The target is a WG repeat-containing protein from Marinifilum.

Target sequence: MKTLLNLILLVLSSIAVYSQADYRKTYEYGEYQEDWAKVKSITGTYGMIDRSGKEVVPAVYKKIEKFTRDNGNLALVKSITGEYGMIDKNGKEVVPANYSKIGSFNELGKGLALVKSIVGTYGLIDKNGKEVVPANYS

Starting binder sequence: SNLSKEERNSPMFPFLMDIAKLLLKAIDEFTESGSDNTDAFAKEFLKSIGMDPNSPPGQHVAEELRMVGEQALKEYREANQ

This is the structural model for those sequences.
């Protein structure tokens, strides 16, 4: 018997396979850093490959912004549901894409960024992605 | 589970969970709309996540989404008798 849940899992499995398949588009190297090229999956999400063709950032983001010194050489990423996170120059997701907003690390002048949770509460993160003040405050 | 550290830190799982949340919302909207057009349901969902419904991968997932729509209508009707 096919249940709705089993059919949903079948869809997710197929999408997972296709997000890791051939890219719809590969952009120019050097836009983000010299050895990276942005790629667009057939699901329309963005990732990054290096010059050997290795995927250094999985193609799971709706948007990937450029690295900035003001954000500790991190780049903002946006999930398909619109939540923000941050990746480092090795492609590691230092801040999970779980926040409705991430402020600038220079805004408070202490290497801390204001974050807003998906339920609208506020907290503070450091440049390593640690919630030094948990996102529990209205 | 014996997932590697790399797998546990991968953004693929949150991405798939986001897709699941979007699909569950689309199912609720479909069943409440009064429509029984599962082909339109499948194509509209694929477009909403950026997948081309006319590509071979999109056609494959569209067939699976039609099955989701048919099963969702069946369960919705049984729950509302």
């Amino acid at each position: 018997m096919k249940t709705l849940l089993n059919l949903i899992l079948l869809v997710l499995s197929s999408i997972a396979v296709y997000s890791q398949a051939d890219y719809r588009k590969t952009y120019e190297y050097g836009e983000y850093q010299e050895d990276w090229a942005k790629v667009k999956s057939i699901t329309g999400t963005y990732g990054m490959i290096d010059r050997s063709g290795k995927e250094v950032v999985p193609a799971v983001y709706k948007k990937i912004e450029k690295f900035t010194r003001d954000n500790g050489n991190l780049a903002l990423v946006k999930s398909i549901t619109g939540e923000y996170g941050m990746i480092d120059k090795n492609g590691k997701e230092v801040v999970p894409a779980n926040y409705s907003k991430i402020g600038s690390f220079n805004e408070l002048g202490k290497g801390l960024a204001l974050v807003k949770s998906i339920v609208g509460t506020y907290g503070l993160i450091d440049k390593n992605g640690k919630e030094v003040v948990p996102a529990n405050y209205s | 589970s014996n997932l590697s550290k790399e797998e546990r830190n991968s953004p693929m799982f949150p991405f798939l969970m986001d897709i699941a949340k979007l699909l569950l919302k689309a199912i609720d909207e479909f069943t409440e709309s009064g429509s029984d057009n599962t082909d339109a349901f499948a194509k509209e969902f694929l477009k909403s996540i950026g997948m081309d419904p006319n590509s071979p991968p999109g056609q494959h997932v569209a067939e699976e989404l039609r099955m989701v729509g048919e099963q969702a209508l069946k369960e919705y009707r049984e729950a509302n008798q």

All structures and effects on binding described here are computed predictions, not measurements.

The first candidate is Leu16Ser/Gly50Asn. In the binder, Leu16 of helix 1 rests on target Ala16, and loop residue Gly50 makes a backbone hydrogen bond to target Arg24. Predicted binding is essentially unchanged, and the starting design remains the parent sequence. Both new residues only graze the target, which suggests that neither original contact is critical.

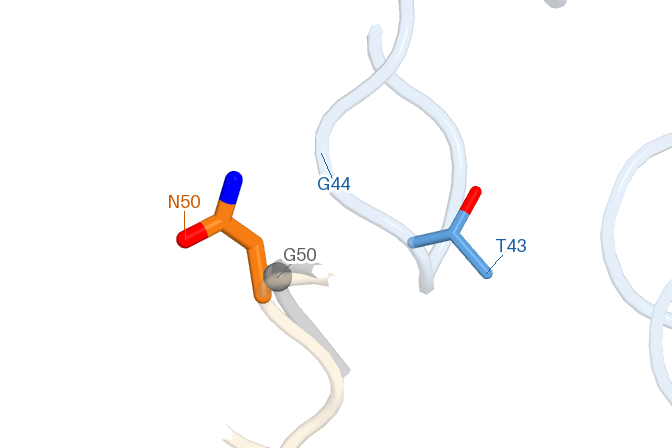
Gly50Asn near target Thr43 and Gly44, with the old side chain in gray, the new one in orange and target residues in blue. Here and below, any dashes link polar atoms that lie close in one sampled model; only those that persist from model to model count as bonds in the text.

Ile19Val shortens a helix 1 side chain that lies against target Leu12 and Ile80. The calculation has no real preference, and the parent sequence stays. Valine reaches both partners, so one carbon fewer seems sufficient.

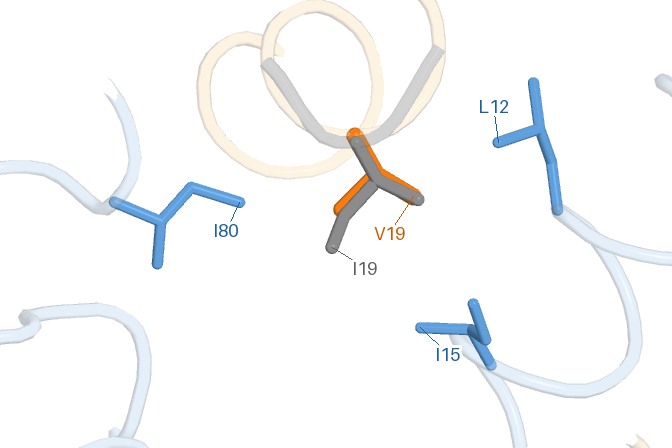
Ile19Val with target Leu12, Ile15 and Ile80.

Pro57Lys alters a helix 3 residue that touches target Tyr18 and Ile42. The candidate is level with the parent sequence by the score and is not kept. Lysine preserves both contacts and adds a salt bridge to target Asp22, whose benefit may be offset by the cost of ordering a flexible side chain.

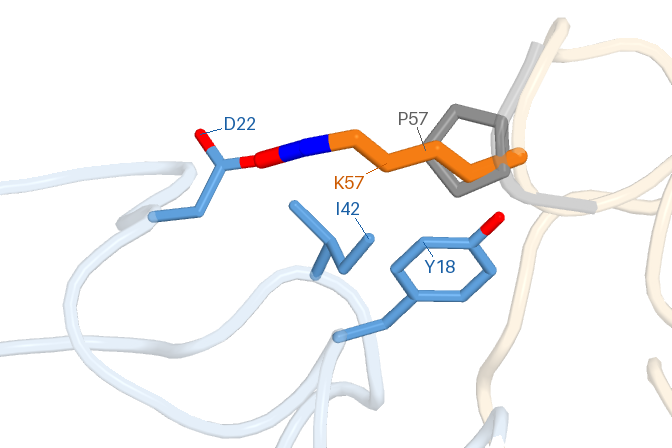
Pro57Lys with target Tyr18, Asp22 and Ile42.

Leu16Arg/Val61Gln replaces the binder residues that meet target Ala16 and Tyr18, respectively. The pair is predicted to diminish binding and is dropped. The model cannot place this binder reliably. Putting long polar side chains into nonpolar contacts is a plausible cause, though either change could be responsible.

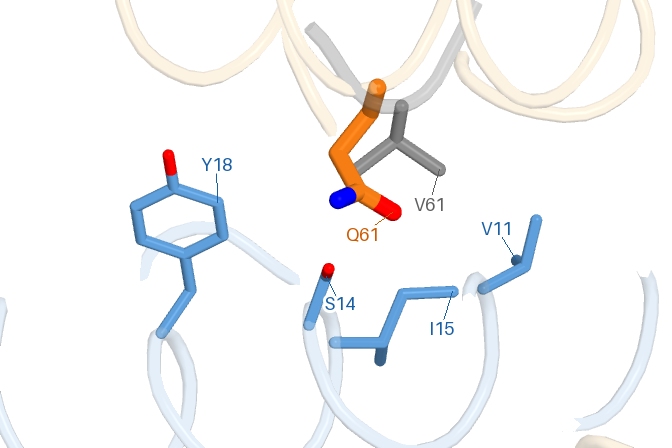
Val61Gln with target Val11, Ser14, Ile15 and Tyr18.

Ser35Asp/Arg66Lys changes a loop residue and a helix 3 residue, neither in steady contact with the target. Predicted binding stays about the same, as does the parent sequence. The replacements make no lasting contact either, which probably explains their neutrality.

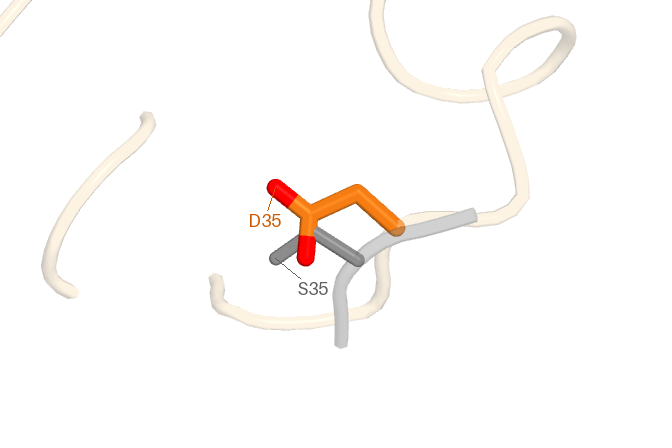
Ser35Asp, with no target residue close enough to draw.

Glu64Val/Leu65Glu changes neighbors in helix 3. Glu64 leans on target Leu10 and hydrogen-bonds to target Ser14, while Leu65 covers target Val11. The calculation strongly disfavors this candidate, and it is discarded. No dependable binding arrangement emerges. Valine cannot supply the side-chain hydrogen bond, and glutamate brings charge to a hydrophobic surface, so both changes may contribute.

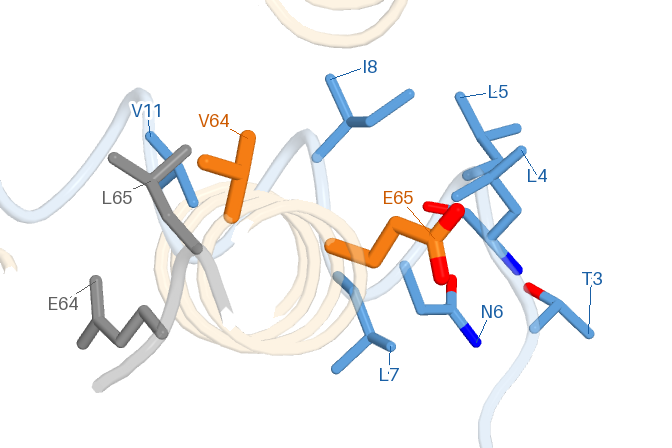
Leu65Glu and Glu64Val overlaid on the parent's pose, with target residues including Leu7, Ile8 and Val11.

In Pro11Lys/Leu24Met/Pro57Leu, binder Pro11 in helix 1 starts out against target Pro58 and Tyr61, Leu24 brushes target Ile8, and Pro57 meets target Tyr18 and Ile42. By the model, the candidate is about as likely to bind as the parent sequence, which is retained. Lys11 trades target Tyr61 for Glu93, while Met24 and Leu57 keep their predecessors' partners. Binder Arg8 gains a salt bridge to target Glu55, but binder Met12 loses target Gln20 and Val60, so gains and losses may cancel.

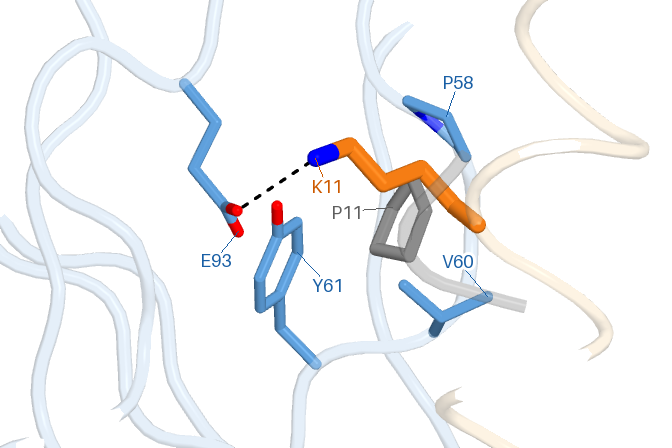
Pro11Lys with target Pro58, Val60, Tyr61 and Glu93.

Asp18Ser removes a helix 1 carboxylate that touches target Ile80, hydrogen-bonds to target Thr81 and sits near the like-charged target Glu83. Predicted binding hardly moves, and the change is not adopted. Serine keeps only the Ile80 contact, so relief from repulsion may balance the lost hydrogen bond.

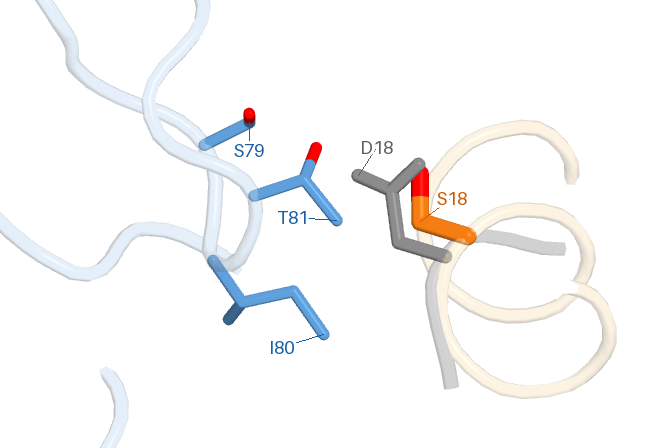
Asp18Ser with target Ser79, Ile80 and Thr81.

Pro14Lys replaces a helix 1 residue that has no steady target contact. It is predicted to boost binding greatly, and the candidate becomes the parent sequence. Lys14 forms a salt bridge with target Glu83 and a hydrogen bond to the backbone of target Ala97. These bonds likely explain the gain, perhaps helped by a positive charge near binder Asp18 and by removing a proline from the helix.

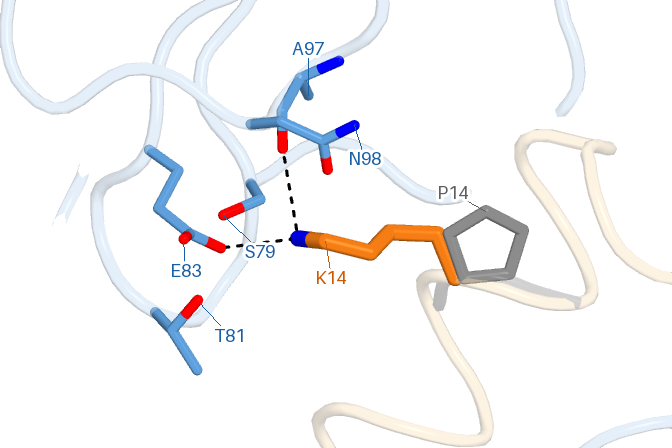
Pro14Lys with target Ser79, Thr81, Glu83, Ala97 and Asn98.

Thr31Leu/Val61Phe changes a helix 1 position with no steady target contact and the helix 3 valine on target Tyr18. Predicted binding is improved, and both changes are carried forward. Leu31 still makes no steady contact, whereas Phe61 spreads across target Ser14, Ile15, Tyr18 and Ile42, although binder His60 loses its hydrogen bond to that tyrosine. The ring's wider coverage could account for the gain, but so could leucine stabilizing its helix.

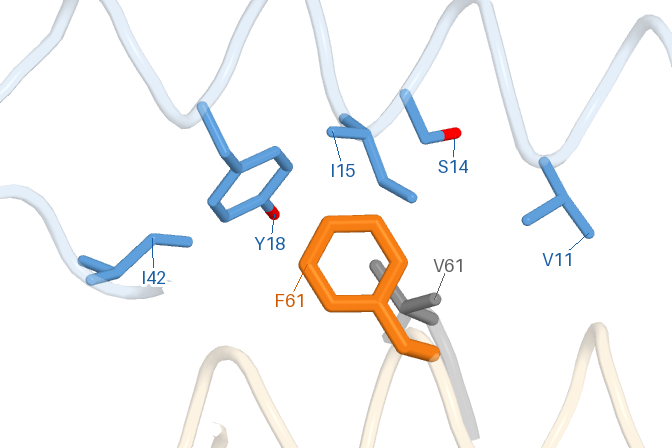
Val61Phe with target Val11, Ser14, Ile15, Tyr18 and Ile42.

Next comes Pro11Met/Ala20Glu/Phe61Val. In the current parent sequence, Pro11 touches target Pro58 and Glu93, Ala20 touches target Leu12, and Phe61 covers the patch around target Tyr18. This candidate is superior by the score and takes over as the parent sequence. Met11 adds target Tyr61 to proline's contacts, and binder Leu3 settles onto target Pro58, Gly91 and Lys92. Glu20 still meets Leu12, while Val61 touches only Tyr18. The extra packing near the binder's N-terminus is a likely source of the gain, though the three changes are not separated here. Phenylalanine at 61 is evidently dispensable in this combination.

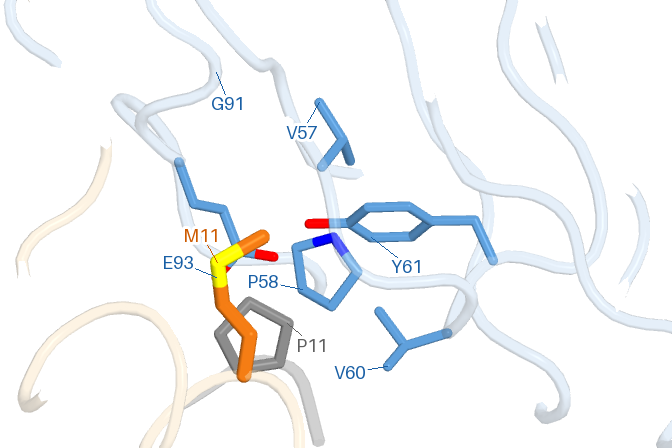
Pro11Met with target residues including Pro58, Val60, Tyr61 and Glu93.

Ser1Ala changes the binder's first residue, which only skims target Asn90. The calculation rates the two sequences about equally, so the parent sequence stands. Alanine is just as peripheral, and binder Leu3 loses its contact with target Pro58 at no apparent cost.

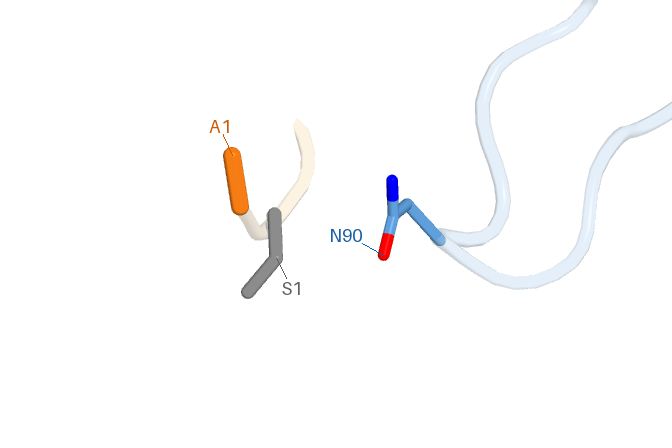
Ser1Ala beside target Asn90.

Asp18Met/Glu20Asp/Leu22Phe alters three helix 1 residues. Asp18 and Leu22 both lie on target Ile80 and Thr81, and Glu20 lies on target Leu12. Predicted binding is sharply reduced, and the candidate is set aside. The new residues keep those partners, with Met18 also reaching target Ser79. However, binder Lys14 loses its bonds to target Glu83 and Ala97 and pairs with target Glu93 instead. Added bulk at 18 and 22 may displace the lysine, and aspartate at 20 may weaken the helix.

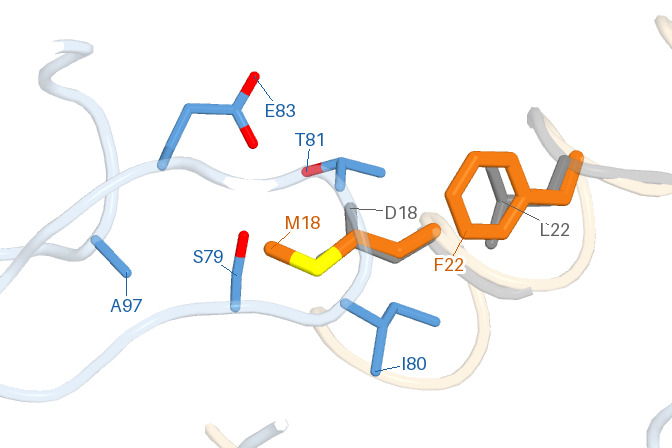
Asp18Met and Leu22Phe with target Ser79, Ile80, Thr81, Glu83 and Ala97.

Met12Pro/Met51Val replaces two binder methionines: Met12 in helix 1, against target Gln20 and Val60, and Met51 in a loop, against target Tyr18 and Thr43. The model finds this candidate far less likely to bind, and it is not kept. Pro12 touches only target Pro58, Val51 only target Thr43, and binder Leu3 loses its hold on target Pro58, Gly91 and Lys92. Shorter side chains probably leave gaps at both sites, and proline may also distort the helix.

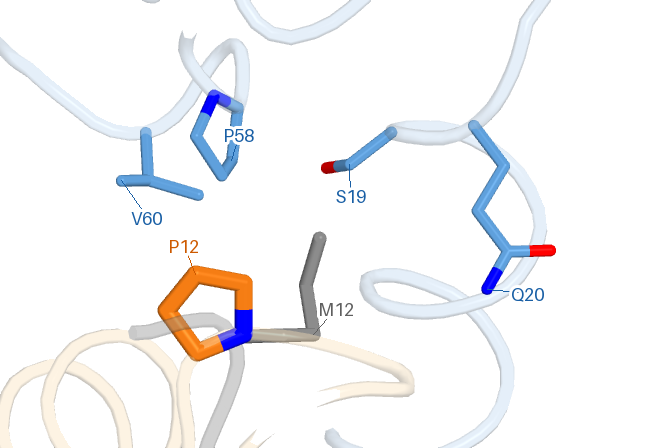
Met12Pro with target Ser19, Gln20, Pro58 and Val60.

Met11Pro restores the starting residue where methionine contacts target Pro58, Tyr61 and Glu93. The reversion is inferior by the score, so Met11 stays. Proline misses Tyr61, binder Leu3 slips off target Pro58 and Gly91, and binder Glu7 no longer rests on target Lys92. This single change shows that the model favors methionine over proline here, probably for its reach and for how it positions the binder's N-terminus.

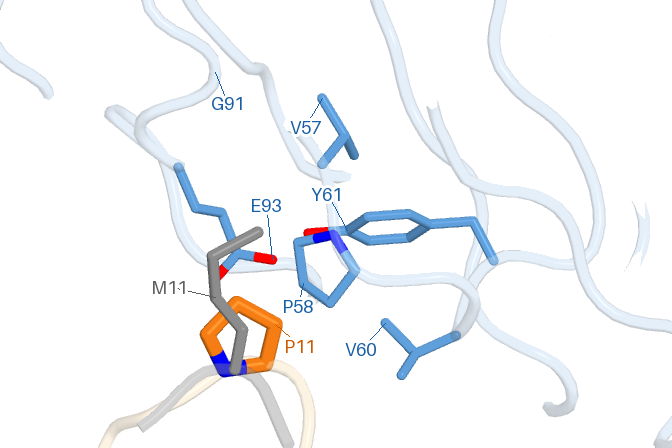
Met11Pro with target residues including Pro58, Tyr61, Gly91 and Glu93.

Leu65Glu/Val68Leu changes the helix 3 residues that sit on target Val11 and Leu7, respectively. It is predicted to diminish binding, and the parent sequence is retained. Glu65 lies against target Leu7 and Val11, Leu68 spreads over target Asn6, Leu7 and Leu10, and binder Met67 loses target Leu7. Charge on a hydrophobic surface is a likely cost, consistent with the earlier candidate containing Leu65Glu, but the larger Leu68 may also crowd its neighbor.

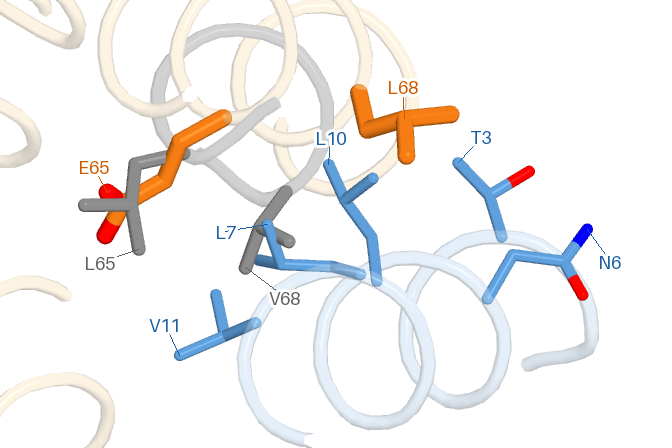
Val68Leu and Leu65Glu with target Thr3, Asn6, Leu7, Leu10 and Val11, the parent binder overlaid on the candidate's pose.

The best design overall carries Pro11Met/Pro14Lys/Ala20Glu/Thr31Leu. Its predicted binding is greatly improved over the start, and its interface is modelled with confidence.

Final binder sequence: SNLSKEERNSMMFKFLMDIEKLLLKAIDEFLESGSDNTDAFAKEFLKSIGMDPNSPPGQHVAEELRMVGEQALKEYREANQ

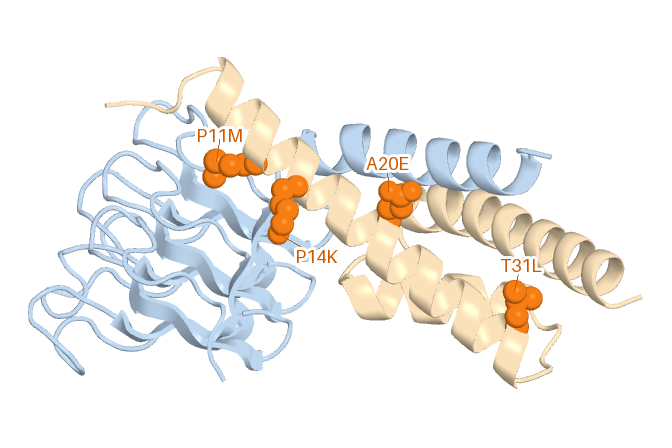
The final complex, with the target in pale blue, the binder in pale orange and the side chains that differ from the start as orange spheres.

For this target, the predictions favor a binder that flanks the hydrophobic N-terminal helix, from Leu4 to Tyr18, with mostly nonpolar side chains. Binder Ile19, Leu23 and Ile27 line one side, and Val61, Leu65, Met67 and Val68 line the other, with Met51 on target Tyr18 and Glu64 hydrogen-bonded to target Ser14. Binder Phe15 and Leu22 cover target Ile80. The clearest single preference is for lysine at binder position 14, reaching target Glu83 and the Ala97 backbone. Methionine at 11, against target Pro58 and Tyr61, is favored over proline. Valine at 19, serine at 18, lysine at 57 and small changes away from the interface are tolerated without a predicted gain.

Apart from proline at 11, the warnings come from combined changes and are less certain. The predictions argue against charge at binder position 65, long polar residues at 16 and 61 together, proline at 12 combined with a shorter side chain at 51, and bulk at 18 and 22 that may pull Lys14 from its partners.